The starting design is a nanobody modelled against a ribonuclease from Actinomycetes, lying across an exposed strand and the neighbouring helices.

Target: MSRAANATLLPELRLAAQTGSRLIAGIDEVGRGALAGPVTVGVVVFDLRQLPQEVQSSGAGVWAPLDGVRDSKLLSAAARQQWQPSICDHAEAYSVQHSSPETIDAVGLTAALGAAGRAGLAAVHEQLGRPVDHVILDGVHDWLNAAVPVLTMPKADTQALSVACASVLAKVQRDGLMTQLAAEHPEFCWESNKGYGSAVHREAIRASGPTEHHRRSWSLGLEPLPGL

Starting nanobody: QLQLVESGGGLVQAGGSLRLSCTASGFYTAIGWFRQGPGKEREFVASIDVATDRPYYADSVKGRFTISRDNAKNTLYLQMNSLKSEDTAVYYCATMTSFTPRRGRAGGYDYWGKGTRVTVSS

The two are predicted to dock like this:
């Protein structure tokens, strides 16, 4: 449906009303299913006490400077890049962290996500000079294992503005990294497929073999190569 | 493995120009130049956000220095025009792998080159 709603601060405001939380971090990941490149975690913190009165009083949770931010997959690449400065200007703190394919191969995807997410929380805690009061984590499973309270929320990137903003930052930064890596390995078409398993990407893996940027512990759809 | 190699430093007369290069490979979200003059702390000069190609400059170099990047060659450039004696410093290339609001601070950068010396004579 082309009329999908934009994310708002209603989930954050509801969590604040229920728990007394003020500093709320939204967290989302990108690249979980990719064959190459990092898995990436975005963290965006809002201070609910610093919001304009009309955001809290309107009952809609719409914050004008960020009205239009939604699930990063529903925004064009140009729109995502245009949103990054506004998100960075209005967030109380933010961070994007990556776990490399080597880390994923060494410790597994879930542990690699947790490491990136905790590094992102540590970075925002340093920026704030204190911990956040609560995390809203996209999905149903808590892979974060944080020392602060975590609310898991399915499809949080379509509902919670903090999570939507985190998804946009993570997507912009990961896509930029994949474009950077494509210069070293143009045959994989990472500028287009972002490391995901397109037909072109799989064909290139078969023809050239996997690189150091591939998740080499994963099934890449190949017959075993020498040294695998 | 991330490796940073600077080049292009040297002796130049005031008012002259010099172009610094840095080859860099691997993961990074921002890349830039810092400098350290005699008896001074390391200071920010300029950087590029890799995802957006947006440059950022210290006030002291705006209008005189231009930062650019050639992704195909994995090379960062700093074009330094209208050089002044206060630009004399060791210039360091640096990268950060996380994206945070520390672009203008040395503490936000994870990897550093060995530096290239620029001397501006009067």
């Amino acid at each position: 449906m082309s009329r999908a709603a934009n994310a708002t601060l209603l989930p954050e405001l509801r969590l604040a009303a229920q728990t007394g939380s003020r500093l709320i971090a939204g967290i989302d990941e990108v690249g979980r299913g990719a064959l190459a490149g990092p898995v990436t975690v975005g963290v965006v913190v809002f201070d609910l006490r610093q919001l304009p009165q009309e955001v809290q009083s309107s009952g809609a949770g719409v914050w004008a400077p960020l009205d239009g931010v939604r699930d990063s997959k529903l925004l064009s690449a140009a729109a995502r890049q245009q949103w990054q400065p506004s998100i960075c200007d209005h967030a109380e703190a933010y961070s994007v962290q990556h776990s490399s394919p080597e880390t994923i191969d060494a410790v597994g995807l879930t542990a690699a996500l947790g490491a990136a997410g905790r590094a992102g929380l540590a970075a925002v805690h340093e920026q704030l000079g204190r911990p956040v009061d609560h995390v809203i984590l996209d999905g149903v499973h808590d892979w974060l294992n944080a020392a602060v309270p975590v609310l898991t929320m399915p499809k949080a990137d379509t509902q919670a503005l903090s999570v939507a903003c985190a998804s946009v930052l993570a997507k912009v930064q990961r896509d930029g990294l994949m474009t950077q890596l494509a210069a070293e390995h143009p045959e994989f078409c990472w500028e287009s497929n972002k490391g995901y398993g397109s037909a072109v990407h799989r064909e290139a893996i078969r023809a050239s073999g996997p690189t150091e940027h591939h998740r080499r512990s994963w099934s890449l759809g190949l017959e075993p190569l020498p040294g695998l | 493995q991330l490796q940073l190699v600077e080049s292009g430093g040297g002796l130049v007369q005031a008012g002259g120009s010099l172009r610094l290069s840095c080859t860099a490979s691997g993961f990074y979200t921002a890349i830039g130049w810092f400098r350290q003059g005699p008896g001074k702390e390391r200071e920010f000069v300029a950087s590029i956000d890799v995802a957006t190609d947006r440059p950022y400059y210290a006030d002291s170099v705006k209008g005189r220095f231009t930062i650019s990047r050639d992704n195909a060659k994995n090379t960062l450039y700093l074009q330094m025009n209208s050089l002044k004696s206060e630009d004399t410093a060791v210039y360091y290339c640096a990268t950060m792998t996380s994206f945070t609001p520390r672009r203008g601070r040395a503490g936000g950068y994870d990897y550093w080159g060995k530096g290239t010396r620029v001397t501006v004579s009067s």

All structures and binding outcomes here are computational predictions, and none has been measured. Numbering runs sequentially along each chain, not by an antibody scheme, and residues are the nanobody's unless marked as the target's.

Phe99 forms a backbone hydrogen bond with target Val96 on the strand, while Arg102 makes a salt bridge to target Glu126. Phe27, Tyr28, Val50 and Ala51 rest along the target helix that carries Gln173 and Gln180.

What follows from tyrosine in place of Phe27, methionine in place of Asp49 and alanine in place of Ser98? Phe27 touches a patch including target Leu177 and Leu181, Asp49 hydrogen-bonds to target Gln84, and Ser98 grazes the strand.

Predicted affinity decreases, so the start remains the running best. The nanobody cannot be placed reliably, and no single replacement can be blamed.

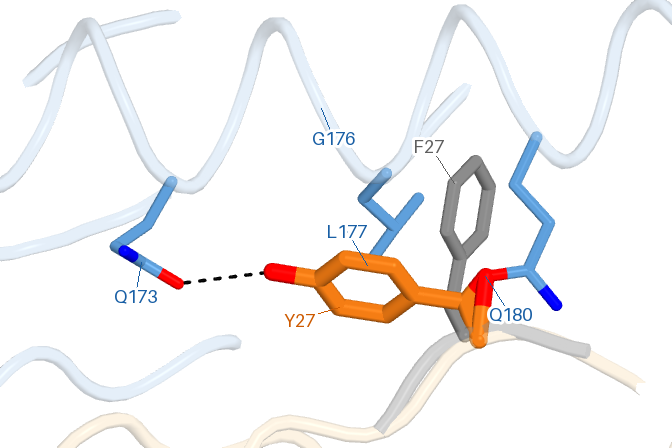
Tyrosine in place of Phe27 near target Gln173, Leu177 and Gln180, with the binders overlaid, the old side chain gray, the new orange and the target blue. The close-ups each come from a single predicted structure, whose polar contacts are dashed; only those that persist from model to model count as bonds in the text.

How does the design fare with threonine in place of Arg54, leucine in place of Thr97 and arginine in place of Gly104? Only Thr97 reaches the target, brushing its His98.

Predicted binding is improved, and all three are carried forward. Their own contacts stay much the same, leaving the gain unexplained. Elsewhere, Asn71 gains a hydrogen bond to the backbone of target Gln180, while Tyr28 stops resting against that residue.

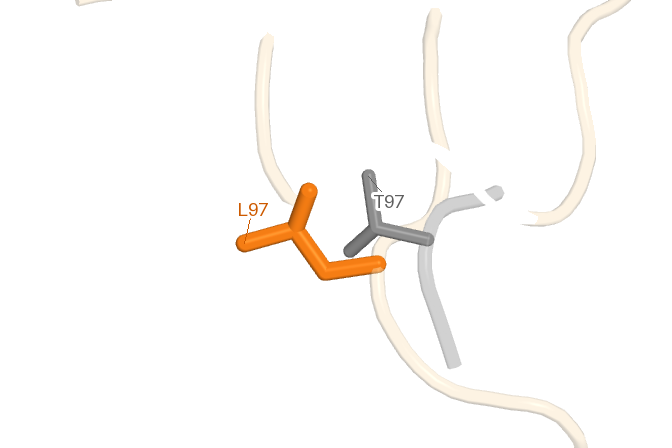
Leucine in place of Thr97, with no target residue close enough to draw.

What about alanine in place of Gly108, which has no lasting contact with the target?

Predicted affinity increases, and alanine joins the running best. It makes no steady contact either, but Tyr28 returns to target Gln180 and Arg105 gains a salt bridge to target Glu126. Being less flexible than glycine, alanine may steady the loop.

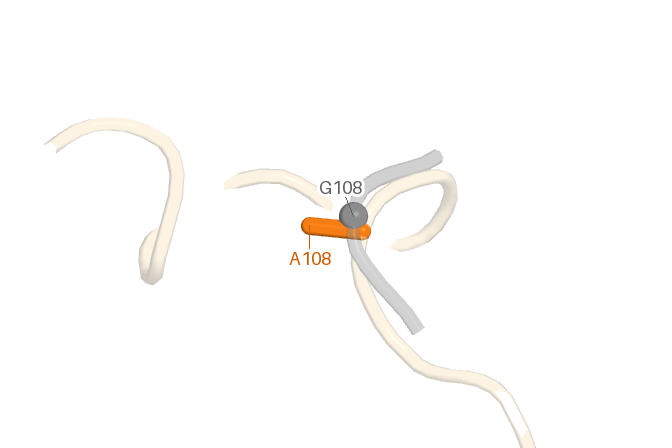
Alanine in place of Gly108, with no target residue within drawing range.

What comes of leucine in place of Phe27, isoleucine in place of Ser98 and asparagine in place of Phe99? Phe27 touches target Pro38, Ser100 and Leu177, and Ser98 skims the strand. Phe99 sits among target Gln84, Cys88, Tyr94, Val96 and Gln173.

Predicted binding is greatly reduced, and the step is undone. No dependable pose emerges. Putting a small polar group in the ring's pocket is a plausible cause, though it is not isolated here.

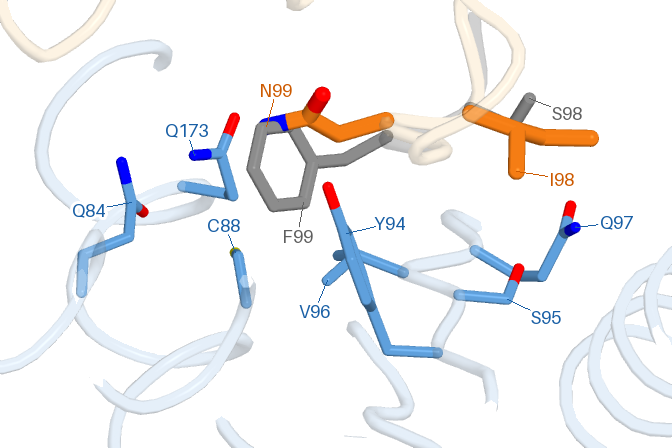
Asparagine in place of Phe99 and isoleucine in place of Ser98, near target Cys88, Tyr94 and Val96.

Ala51 nestles against target Val172 and Gln173. What does glycine in place of Ala51 do?

It is expected to reduce affinity sharply, so alanine stays. Both contacts vanish, and Tyr28 lets go of target Gln180. The methyl group probably helps seat the nanobody on this helix.

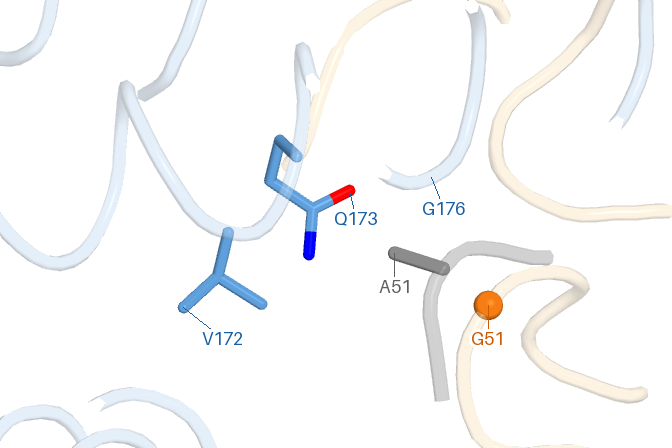
Glycine in place of Ala51, beside target Val172, Gln173 and Gly176.

What happens with tyrosine in place of Val50, arginine in place of Thr100 and tyrosine in place of Arg102? Val50 touches target Gln180, and Thr100 grazes target Tyr94 and Gln127. Besides its salt bridge, Arg102 hydrogen-bonds to the backbone of target Glu126 and Gln127.

Predicted affinity decreases steeply, and none is kept. Tyr50 retains its contact and Arg100 makes a backbone hydrogen bond to target Tyr94, but Tyr102 merely brushes target Glu92. Losing the charge pair likely contributes.

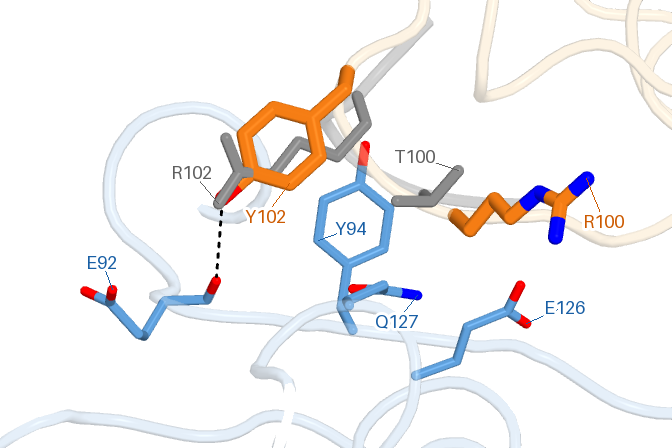
Tyrosine in place of Arg102 and arginine in place of Thr100, with the binders overlaid, near target Glu92, Tyr94, Glu126 and Gln127.

What is the effect of histidine in place of Gly26, serine in place of Tyr28 and lysine in place of Pro101? Gly26 skims the helix, Tyr28 leans on and hydrogen-bonds to target Gln180, and Pro101 lies against target Tyr94 and Gln127.

Predicted binding is reduced, and the running best stands. Lys101 keeps target Tyr94 and bonds to the backbone of target Ala91, but His26 and Ser28 make no steady contact. The losses along the helix may outweigh the new bond.

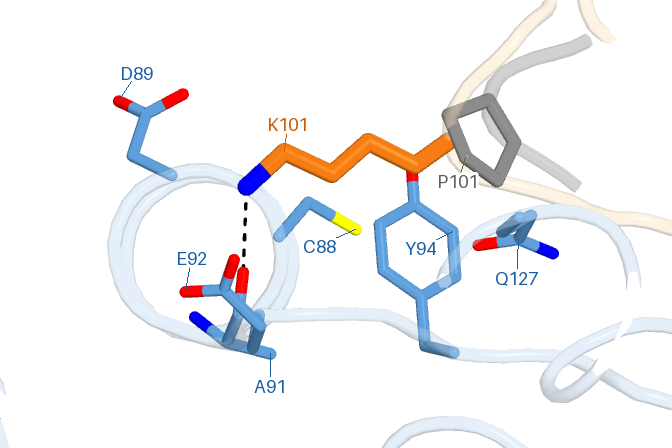
Lysine in place of Pro101, near target Ala91, Tyr94 and Gln127.

Ala51 meets the helix, Ser98 grazes the strand and Phe99 occupies its pocket. What results from isoleucine in place of both Ala51 and Phe99, with tyrosine in place of Ser98?

This step brings a large decrease in predicted affinity and is discarded. The pose is too uncertain to read contacts from, though branched isoleucine may fit either site poorly.

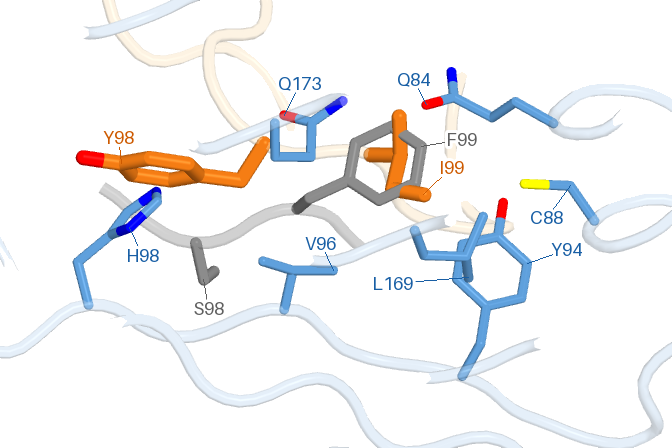
Isoleucine in place of Phe99 and tyrosine in place of Ser98, near target Tyr94, Val96 and His98.

And valine in place of Phe99 alone, where the ring fills the pocket beside target Tyr94 and Val96?

Predicted binding is greatly reduced, so phenylalanine remains. Valine keeps the backbone hydrogen bond and touches target Val96 and Gln173, but loses target Gln84, Cys88 and Tyr94. Hydrophobicity apparently is not enough without the ring's reach.

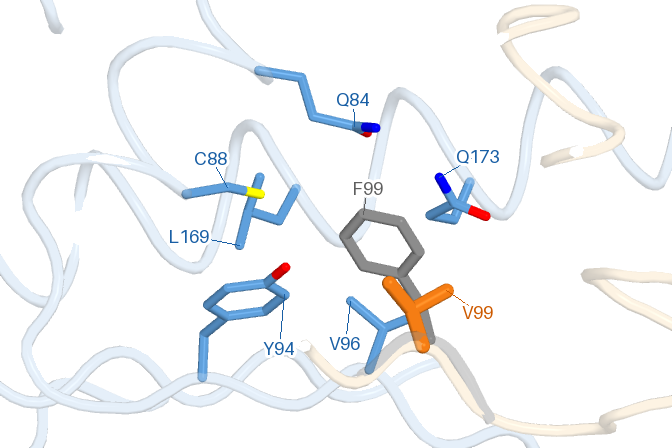
Valine in place of Phe99, among target Gln84, Cys88, Tyr94 and Val96.

How does leucine in place of Ala51 fare, where the methyl group meets target Val172 and Gln173?

Predicted affinity decreases sharply, and alanine is retained. Leucine contacts target Gly176 instead, while Tyr28 and Asp49 lose their hydrogen bonds to the target. Together with the glycine result, this suggests a space sized for one methyl group.

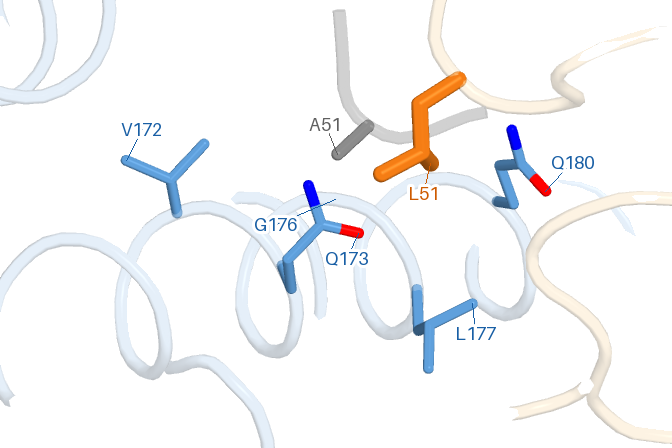
Leucine in place of Ala51, near target Val172, Gln173 and Gly176.

Arg102 engages target Glu126 and Gln127. What follows from asparagine in place of Arg102?

The replacement is expected to reduce affinity and is not kept. Asparagine only grazes target Gln127, so both arginine's length and its charge probably matter.

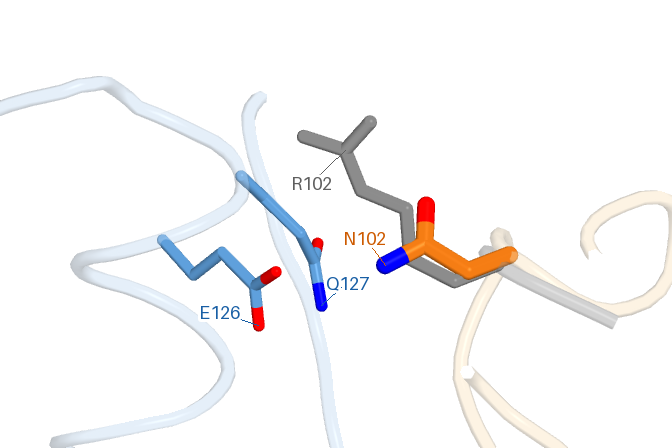
Asparagine in place of Arg102, beside target Glu126 and Gln127.

How does the design respond to threonine in place of both Tyr28 and Ala51, with aspartate in place of Phe99? Tyr28 holds target Gln180, Ala51 meets target Val172 and Gln173, and Phe99 lies in its pocket.

Predicted binding is greatly reduced, and all three are dropped. No trustworthy pose is found. Burying a charge in that largely nonpolar pocket could be costly, but this step cannot separate the replacements.

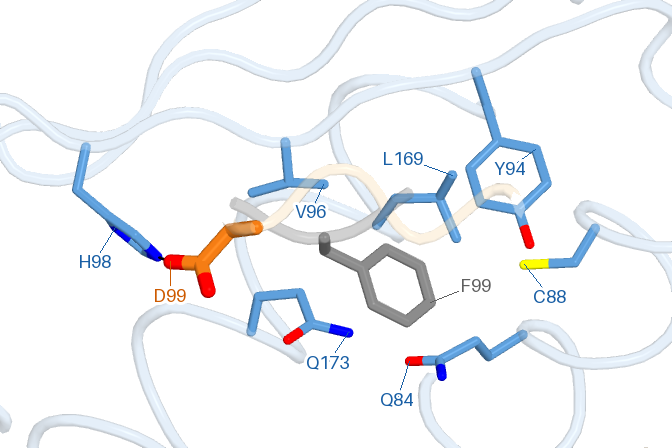
Aspartate in place of Phe99, near target Cys88, Tyr94 and Val96.

What does histidine in place of Thr29 do, given that the threonine rests on target His98?

Predicted binding is reduced, and threonine stays. Histidine hydrogen-bonds to target His98, Gln173 and the Val96 backbone, yet the nanobody's Tyr28, Asp49 and Ala51 each lose a contact. The bulkier side chain may win its bonds by displacing its neighbours.

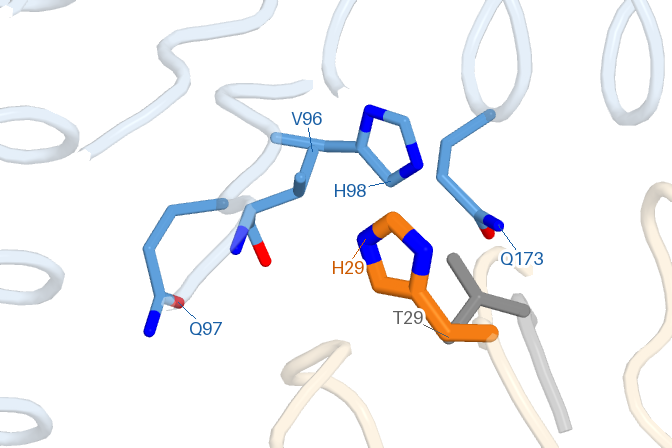
Histidine in place of Thr29, near target Val96, His98 and Gln173.

What about isoleucine in place of Ala30, which has no consistent contact with the target?

It is expected to enhance affinity and enters the running best. Isoleucine makes no steady contact either, but Phe27 now reaches target His213, Thr52 target Gln81, and Leu97 target Leu177. Phe27 leaves target Ser100, and target Gln180 loses a hydrogen bond from Tyr28 and its contact with Val50. The added bulk may reposition the loops from within.

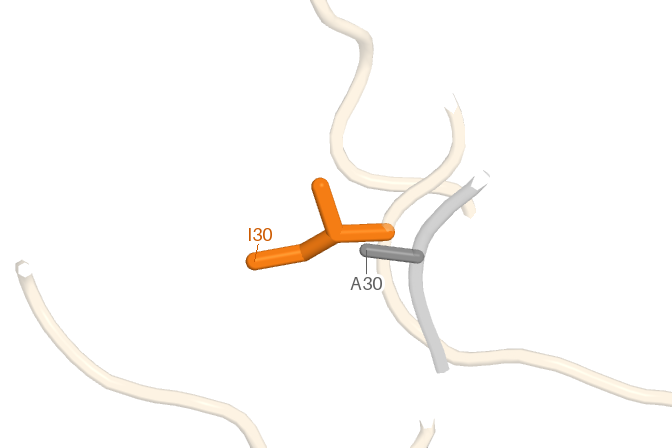
Isoleucine in place of Ala30, with no target residue near enough to show.

What results from isoleucine in place of Thr29, asparagine in place of Phe99 and serine in place of Thr100? Thr29 lightly touches target His98, Gln173 and Leu177, Phe99 fills its pocket, and Thr100 skims target Tyr94, Ser95 and Gln127.

Predicted affinity decreases greatly, leaving the running best as it is. The nanobody's position is uncertain. Removing the ring is a likely contributor, since every step that alters Phe99 fares badly.

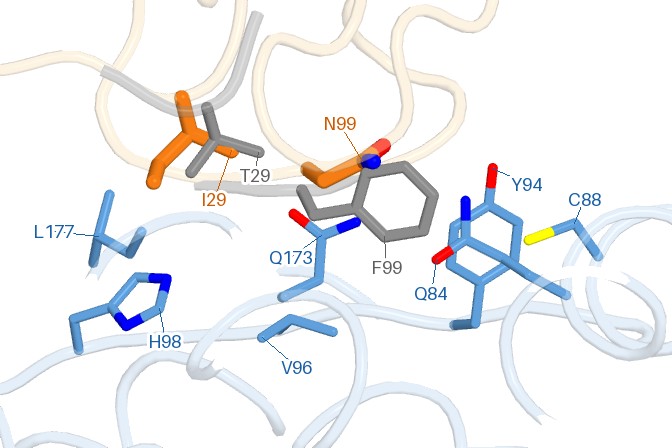
Asparagine in place of Phe99 and isoleucine in place of Thr29, near target Tyr94, Val96 and His98.

The overall best design carries Ile30, Thr54, Leu97, Arg104 and Ala108. Its predicted binding is greatly improved over the start, and its interface is modelled with confidence.

Final nanobody: QLQLVESGGGLVQAGGSLRLSCTASGFYTIIGWFRQGPGKEREFVASIDVATDTPYYADSVKGRFTISRDNAKNTLYLQMNSLKSEDTAVYYCATMLSFTPRRRRAGAYDYWGKGTRVTVSS

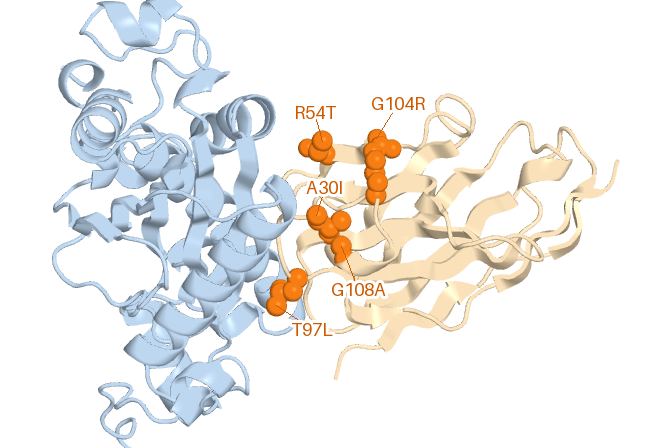
The whole final complex, with the target pale blue, the nanobody pale orange and the side chains that differ from the start as orange spheres.

Against this target, the predictions favor phenylalanine at position 99, pairing its backbone with target Val96 and reaching target Gln84, Cys88 and Tyr94. They also favor alanine at 51, against target Val172 and Gln173, and arginine at 102 for target Glu126, which Arg105 also engages. Aromatic residues at 27 and 28 appear to suit the helix, though they are changed only alongside other positions.

The predicted gains come from positions with little or no direct contact, such as 30 and 108, perhaps by shaping the loops. What the predictions disfavor is a smaller or polar residue at 99, anything smaller or larger than alanine at 51, an uncharged residue at 102, and added hydrogen bonds, as at 29, that come at the cost of existing contacts.